# Tuning a minibinder against a PTS IIB component, swap by swap

The starting design is a helical minibinder of 91 residues. Its third and fourth helices lie against the target, the IIB component of a sugar phosphotransferase system (PTS) from Clostridiaceae.

Target sequence: MKIVTCCGSGLVTSFMIQTNVEKALKELEINDIDVEVSSVGAAKNIPAEIYIGGREISSQLGMLDGKVIVLNNIIDSMEIRAKLAEALTELNYFN

Starting binder sequence: SDEDRAKEIYEAVEAKELTVEQLFEAAEYLLKVFKENFGPEEEELLRKMRIVYEDLQRRAEEYGDDPEFIEMLRMFVLFLVQKTMDIMARQ

Folding the sequences together gives this model.
């Protein structure tokens, strides 16, 4: 399973989201999910089950073929953990 | 203490009280504190944070007055506060 973190321009916010997603996965005791950083334009060419970005690129995330998570605050660990756990549940990861 | 100073930086960034120059000074301080407390498992994170810091410095020459750039820099400083406080808490 793969998660892609996306931003509209530059990779700074994608890096910050990646780091906090990896921390959330560690807190959930998950160690078999790959997290990759990408721009939104390149992300459509990267097959993944989950794509995560901030509000500023939410309209561009609609072109992605997978479950999309839009974060209101990219450094909010509680938001990231909650939305990530919800998406994984919908994908039957915990089954 | 470094914890008190990091909390002061957090509050100042949220209140939008810091100039771009002061944001870079805060980032440099937070990276220094992180480096003083990191272990082998944080080496890659420190390297990536320094790469981002340097990239933002280069962009500041052209985009230092752009509100979107300033907000991204604020978010980066808050991110550094978060990571620096996390590593201090493990001591």
């Amino acid at each position: 399973m793969k998660i892609v973190t996306c931003c509209g321009s530059g990779l700074v916010t994608s890096f910050m989201i990646q780091t906090n997603v990896e921390k959330a996965l560690k807190e959930l005791e998950i160690n078999d999910i790959d997290v990759e950083v990408s721009s939104v334009g390149a992300a459509k060419n990267i097959p993944a089950e989950i794509y995560i970005g901030g509000r500023e690129i939410s309209s561009q995330l609609g072109m992605l073929d997978g479950k999309v998570i839009v974060l209101n605050n990219i450094i909010d660990s509680m938001e990231i953990r909650a939305k990530l756990a919800e998406a994984l549940t919908e994908l039957n990861y915990f089954n | 203490s470094d914890e008190d100073r990091a909390k002061e930086i957090y509050e100042a960034v949220e209140a939008k009280e810091l100039t771009v120059e002061q944001l870079f000074e805060a980032a440099e301080y937070l990276l220094k504190v992180f480096k003083e407390n990191f272990g082998p498992e944080e080496e890659e994170l420190l390297r990536k944070m320094r790469i981002v810091y340097e990239d933002l410095q280069r962009r500041a020459e052209e985009y230092g007055d752009d509100p979107e750039f300033i907000e991204m820099l604020r978010m980066f400083v808050l991110f550094l506060v978060q990571k620096t406080m996390d590593i201090m808490a493990r001591q």

All structures and binding changes here are computed, and none has been checked by measurement.

From helix 3, the binder's L45, K48, M49 and V52 gather around the target's F15, and V52 also reaches the target's V12. From helix 4, the binder's M72, M75, L78 and F79 cover a nonpolar surface formed by the target's V12, F15, M16, T19, I74 and I75. Further along, the binder's Q82, K83 and D86 make polar contacts around the target's N20, K23 and S77.

Each mutant is built from and compared with the parent, meaning the best design up to that point.

## F to L at position 79

The binder's F79, on helix 4, rests against the target's F15, M16, T19 and I75. With leucine there, the predicted hold on the target is looser than the parent's, so F79 stays. The mutant cannot be placed reliably on the target. Leucine is also nonpolar, but it probably lacks the breadth to span these residues as the ring does.

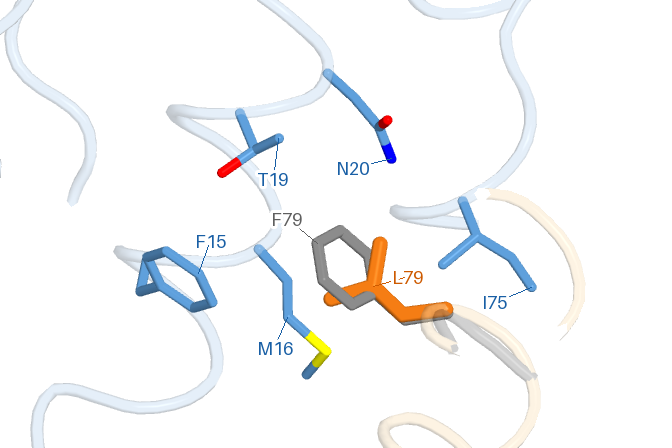
F to L at position 79, overlaid on the parent's pose near target F15, M16, T19, N20 and I75, with the old side chain gray, the new one orange and target residues blue. Here and below, any dashes link polar atoms that lie close in one sampled model; the description keeps to bonds found in a majority of the models.

## M to N at position 75

One turn earlier, the binder's M75 leans on the target's I74 and I75 in a loop. The computed call on asparagine is favorable, and this mutant becomes the parent. N75 only grazes the target's M16, I74 and I75, so added contact does not explain the gain. A shorter side chain may let the helix settle more comfortably.

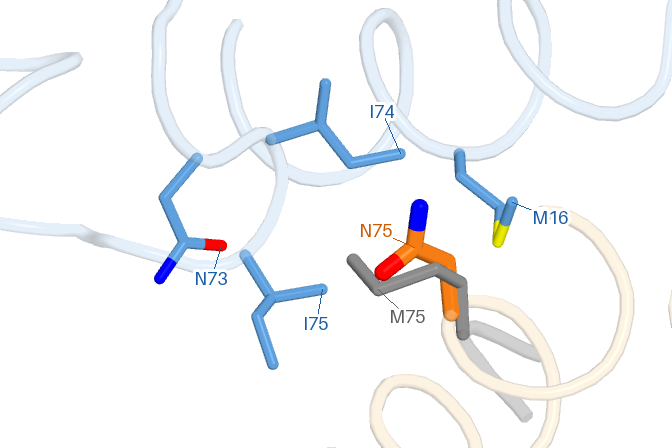
M to N at position 75, with target M16, N73, I74 and I75.

## K to R at position 48

The binder's K48, on helix 3, lies along the target's F15. The arginine mutant is predicted to bind about as strongly as the parent, which is kept. R48 retains the F15 contact and adds a hydrogen bond to the target's Q18, but that brings no clear benefit in this setting.

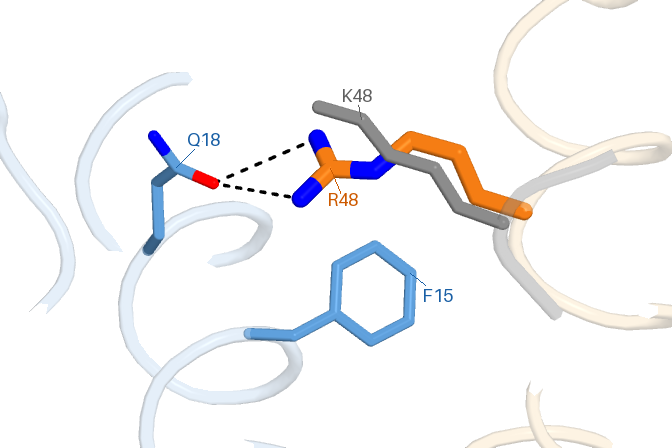
K to R at position 48, with target F15 and Q18.

## L to P at position 45 and D to L at position 86

The binder's L45 touches the target's F15, while its D86 forms a salt bridge with the target's K23. Making both swaps should leave binding far weaker, and neither is kept. No dependable pose emerges. Proline tends to disrupt a helix and leucine cannot pair with a charge, so either swap could be responsible.

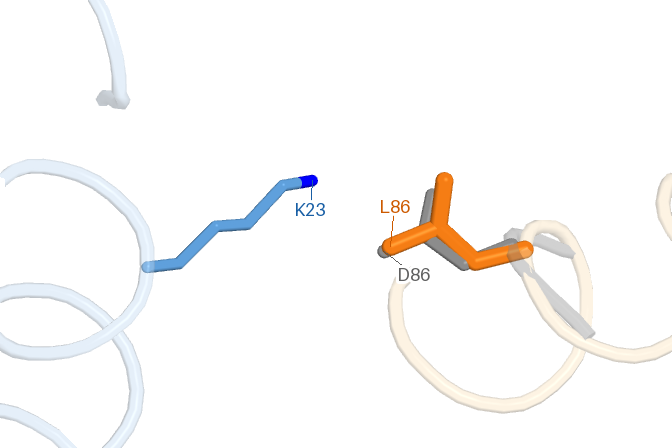
D to L at position 86, overlaid on the parent's pose near target K23.

## V to A at position 52

The binder's V52, on helix 3, meets the target's V12 and F15. For alanine, modelled binding is improved, making this mutant the new parent. A52 still touches both residues, and the target's V12 trades its firm contact with the binder's M72 for one with the binder's L56. Alanine suits a helix better than branched valine does, and its small size may let helix 3 sit closer.

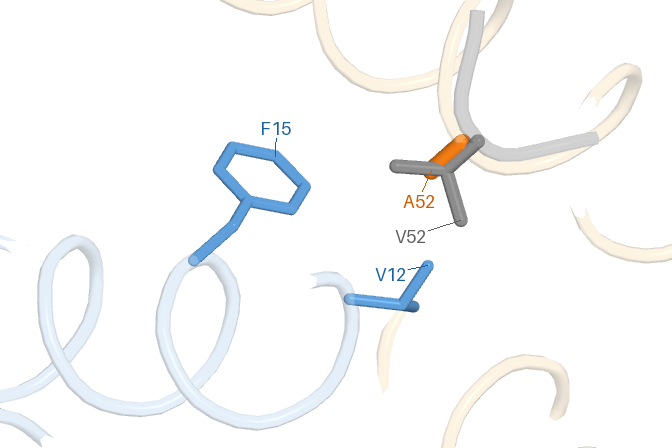
V to A at position 52, with target V12 and F15.

## K to R at position 48, alongside A52

The parent now carries N75 and A52, and its K48 still lies along the target's F15. With arginine, predicted binding improves, and R48 is carried forward. It touches the target's F15 and hydrogen bonds to Q18, just as before, so the contacts alone do not explain the different outcome. Perhaps A52 positions the helix to make better use of that bond. A swap that is neutral in one background can be worth retesting in another.

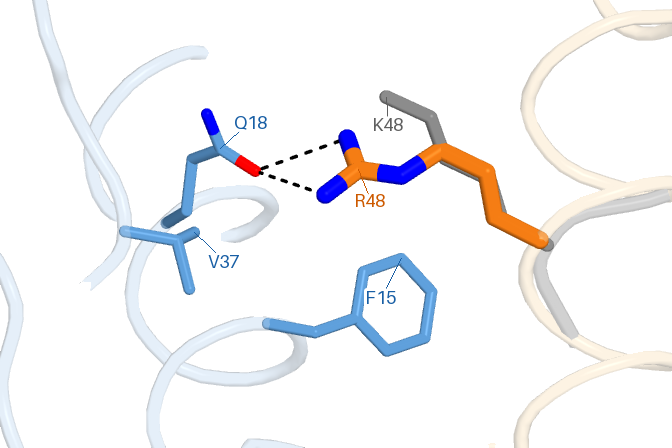
K to R at position 48, with target F15, Q18 and V37.

## R to Y at position 48

Tyrosine now replaces the binder's R48, the partner of the target's F15 and Q18. The mutant's computed hold is far looser than the parent's, and arginine remains. The complex has no trustworthy arrangement. Lysine and arginine both offer a flexible stem with a positive tip, and a rigid, uncharged ring may fit this spot poorly.

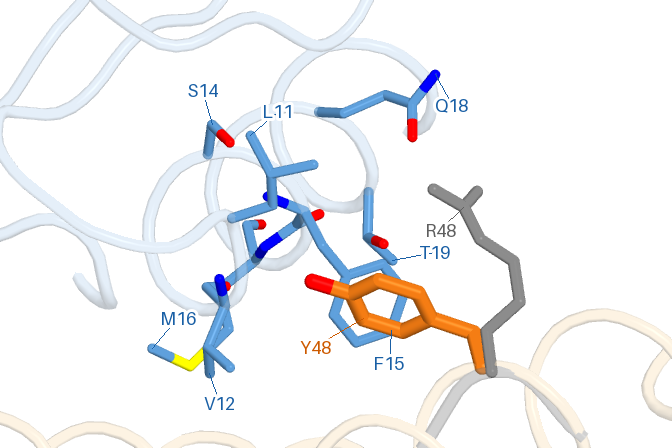
R to Y at position 48, overlaid on the parent's pose near target V12, F15, Q18 and their neighbors.

## R to M at position 59 and N to A at position 75

The binder's R59 skims the target's S9 and G10, and in this parent its N75 sits against the target's I74. The predicted verdict on the pair is unfavorable, so both are dropped. M59 makes no lasting contact, while A75 only brushes the target's M16, I74 and I75. Either loss could matter, and the two cannot be separated here.

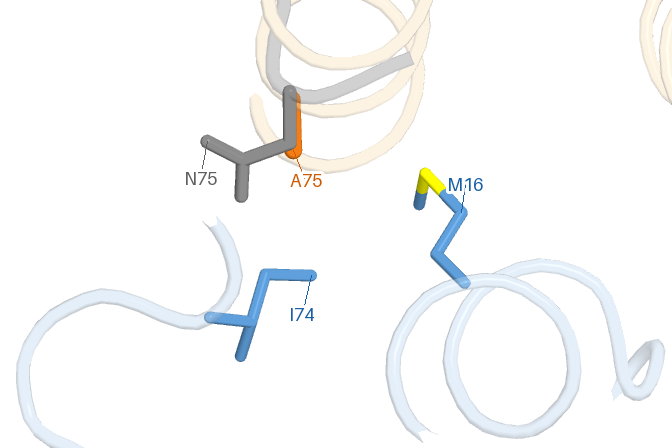
N to A at position 75, with target M16 and I74.

## K to N at position 83

The binder's K83 hydrogen bonds to the target's N20 but sits near the target's K23, another positive charge. The asparagine mutant is expected to bind more weakly than the parent and is set aside. N83 hydrogen bonds to the target's K23 instead, and the binder's Q82 also loses its bond to N20. Those lost bonds to N20 seem to outweigh any relief from charge repulsion.

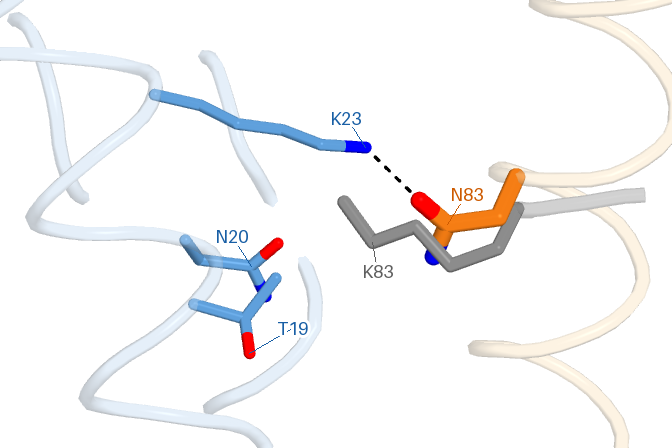
K to N at position 83, with target T19, N20 and K23.

## V to A at position 13 and M to T at position 72

The binder's V13, on helix 1, has no regular contact with the target, and its M72 now only grazes the target's V12, T13 and M16. Together these swaps should make binding tighter, and both enter the parent. A13 stays off the interface, while T72 fits against the target's V12. Compact threonine may sit better there, though the alanine could help through the binder's fold, so neither gets sole credit.

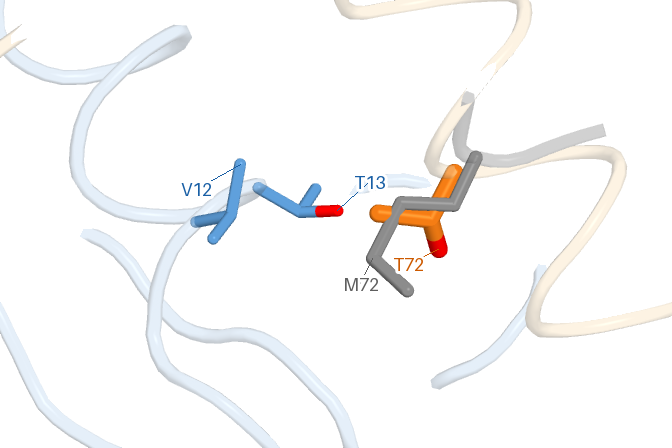
M to T at position 72, with target V12 and T13.

## L to F at position 45

The binder's L45 is part of the cluster around the target's F15. For phenylalanine, modelled binding is greatly weakened, and leucine stays. F45 touches the target's T19 instead. The binder's F76 picks up the target's V12, but its N75 leaves the target's I74 and its Q82 loses the bond to the target's N20. Such distant changes suggest that the larger ring shifts the whole binder.

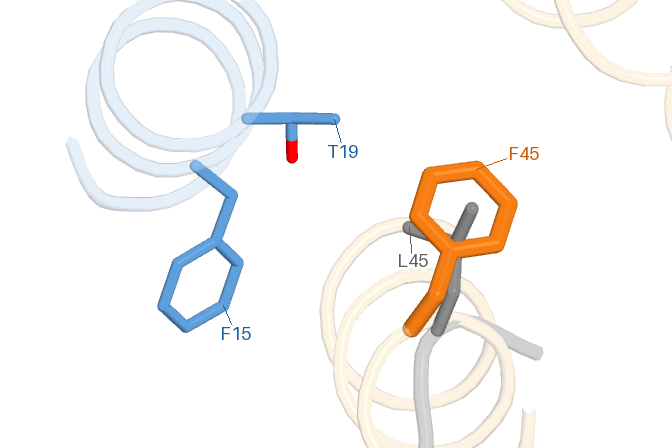
L to F at position 45, with target F15 and T19.

## K to L at position 83

The binder's K83, bonded to the target's N20 and close to K23, next becomes nonpolar. With leucine, predicted binding weakens sharply, so the parent stands. L83 merely brushes the target's T19. The binder's D55 gains contact with the target's V12, but its F79 loses the target's I75 and its Q82 again loses the bond to N20. Both swaps at position 83 suggest that lysine helps organize the polar contacts around it.

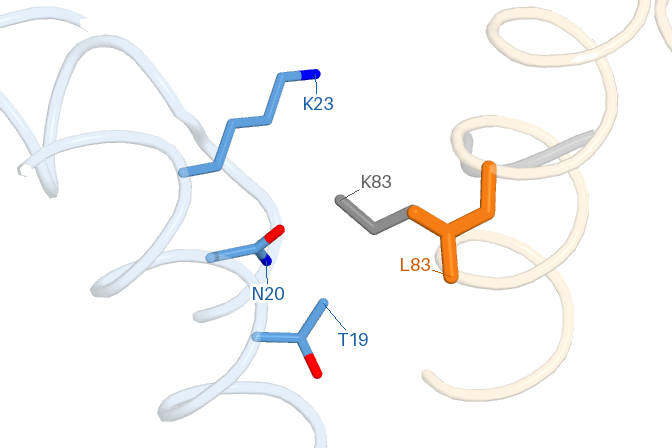
K to L at position 83, with target T19, N20 and K23.

## Q to N at position 82

The binder's Q82 hydrogen bonds to the target's N20, S77 and I75 backbone, and also rests on I75. With asparagine the computed hold is looser than the parent's, and Q82 is retained. N82 makes only glancing contact with the target's I75, and the binder's F79 slips off that residue too. The amide is the same, but a chain one carbon shorter apparently cannot reach all its partners.

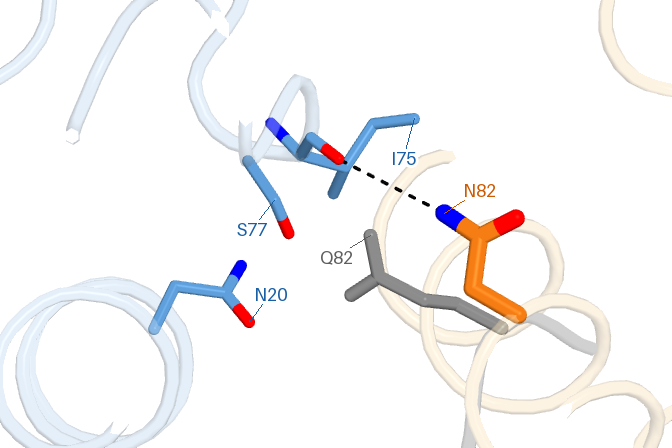
Q to N at position 82, with target N20, I75 and S77.

## Y to F at position 10

The binder's Y10, on helix 1, lightly touches the target's I75. The computed call on phenylalanine is neutral, leaving the parent unchanged. F10 sits more fully against that isoleucine, yet neither the added contact nor the missing hydroxyl seems to count for much.

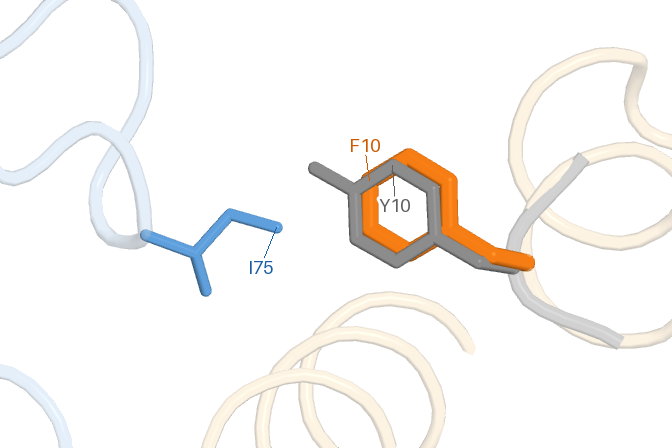
Y to F at position 10, with target I75.

## F to E at position 79

Glutamate replaces the binder's F79, which spans the target's F15, M16, T19 and I75. This mutant is predicted to bind far more weakly than the parent and is discarded. As with leucine, its position on the target is uncertain. Glutamate probably adds the cost of burying a charge in a nonpolar patch to the loss of the ring.

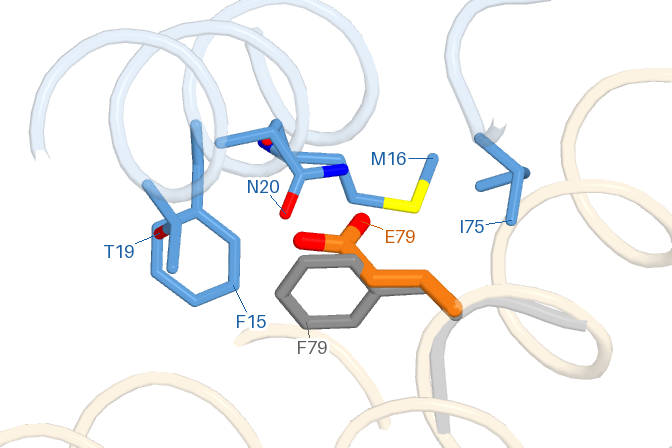
F to E at position 79, overlaid on the parent's pose near target F15, M16, T19, N20 and I75.

## L to M at position 78 and Q to N at position 82

The binder's L78 and Q82 both touch the target's I75, and Q82 bonds to its backbone and to the target's N20 and S77. The two swaps should make binding much weaker, and neither is kept. M78 still meets I75, while N82 keeps only the backbone bond. The binder's F76 gains the target's V12, but its N75 and F79 lose the target's I74 and I75, respectively. N82 alone brings a smaller predicted drop, so methionine may add to the cost in this pairing.

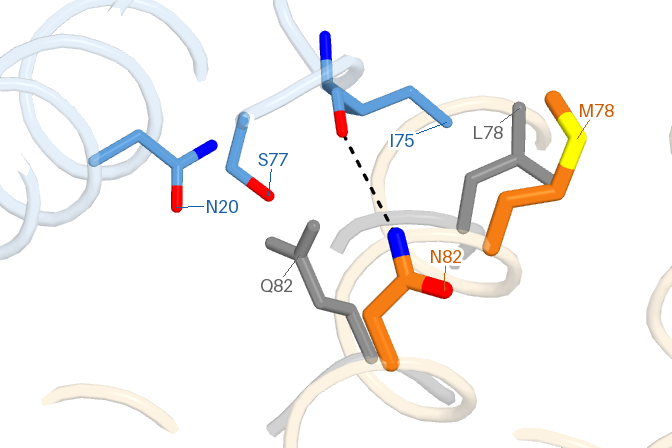
Q to N at position 82 and L to M at position 78, with target N20, I75 and S77.

## E to D at position 21

The binder's E21, on helix 2, makes no consistent contact with the target. For aspartate, modelled binding is essentially unchanged, and the parent is kept. D21 carries the same charge and likewise stays clear of the interface.

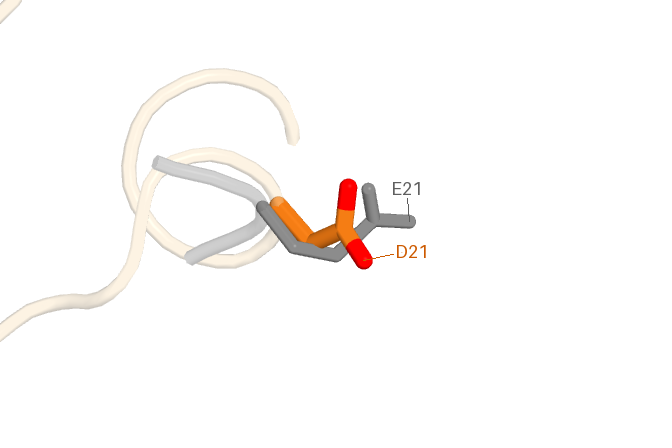
E to D at position 21, with no target residue near enough to show.

## D to T at position 2

The binder's D2, at the start of helix 1, also lies away from the target. With threonine, predicted binding holds steady, and the swap is not adopted. T2 gains no contact, and the lost charge is probably too remote to matter.

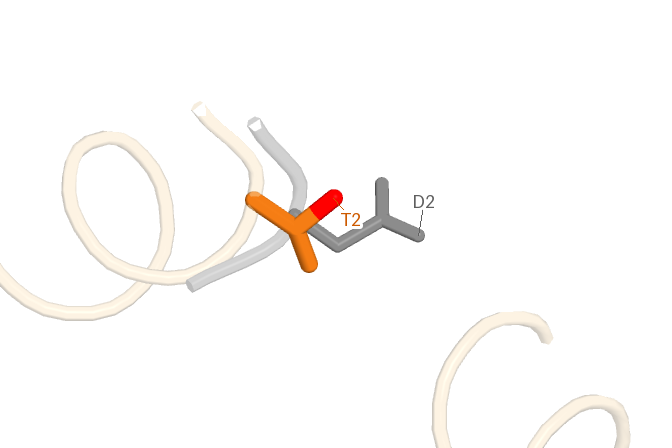
D to T at position 2, with no target residue near enough to show.

## The final design

The best design overall carries V to A at position 13, K to R at position 48, V to A at position 52, M to T at position 72 and M to N at position 75. It is predicted to bind far better than the starting design, and its interface is modelled with confidence.

Final binder sequence: SDEDRAKEIYEAAEAKELTVEQLFEAAEYLLKVFKENFGPEEEELLRRMRIAYEDLQRRAEEYGDDPEFIETLRNFVLFLVQKTMDIMARQ

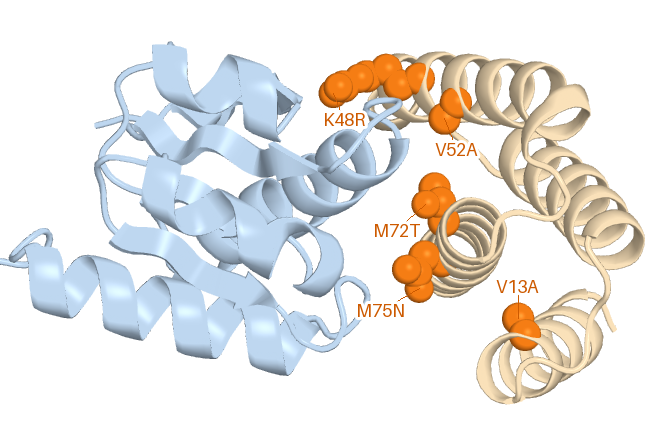
The whole final complex, with the target pale blue, the binder pale orange and side chains that differ from the start as orange spheres.

## What this target wants from a binder

The predictions favor a close nonpolar fit over the target's V12, F15, M16, T19, I74 and I75. The binder's F79 supplies a broad aromatic ring at the center, supported by L45, M49, L56, F76 and L78. Around them, less bulk often does better: alanine at position 52, asparagine at position 75 and, judged only together with A13, threonine at position 72.

At the polar edges, the predictions favor side chains with reach. The binder's R48, in the A52 background, lies along the target's F15 and bonds to Q18. Its Q82 links the target's N20, S77 and I75 backbone, and its K83 bonds to N20 despite the like charge nearby. The binder's D86 pairs with the target's K23, though its contribution is never tested alone.

The predictions argue against leucine or a negative charge at binder position 79, phenylalanine at 45, tyrosine at 48, and shorter side chains at 82 or 83. Proline at 45 combined with leucine at 86 also fares badly, while the mild swaps at positions 2, 10 and 21 make little computed difference.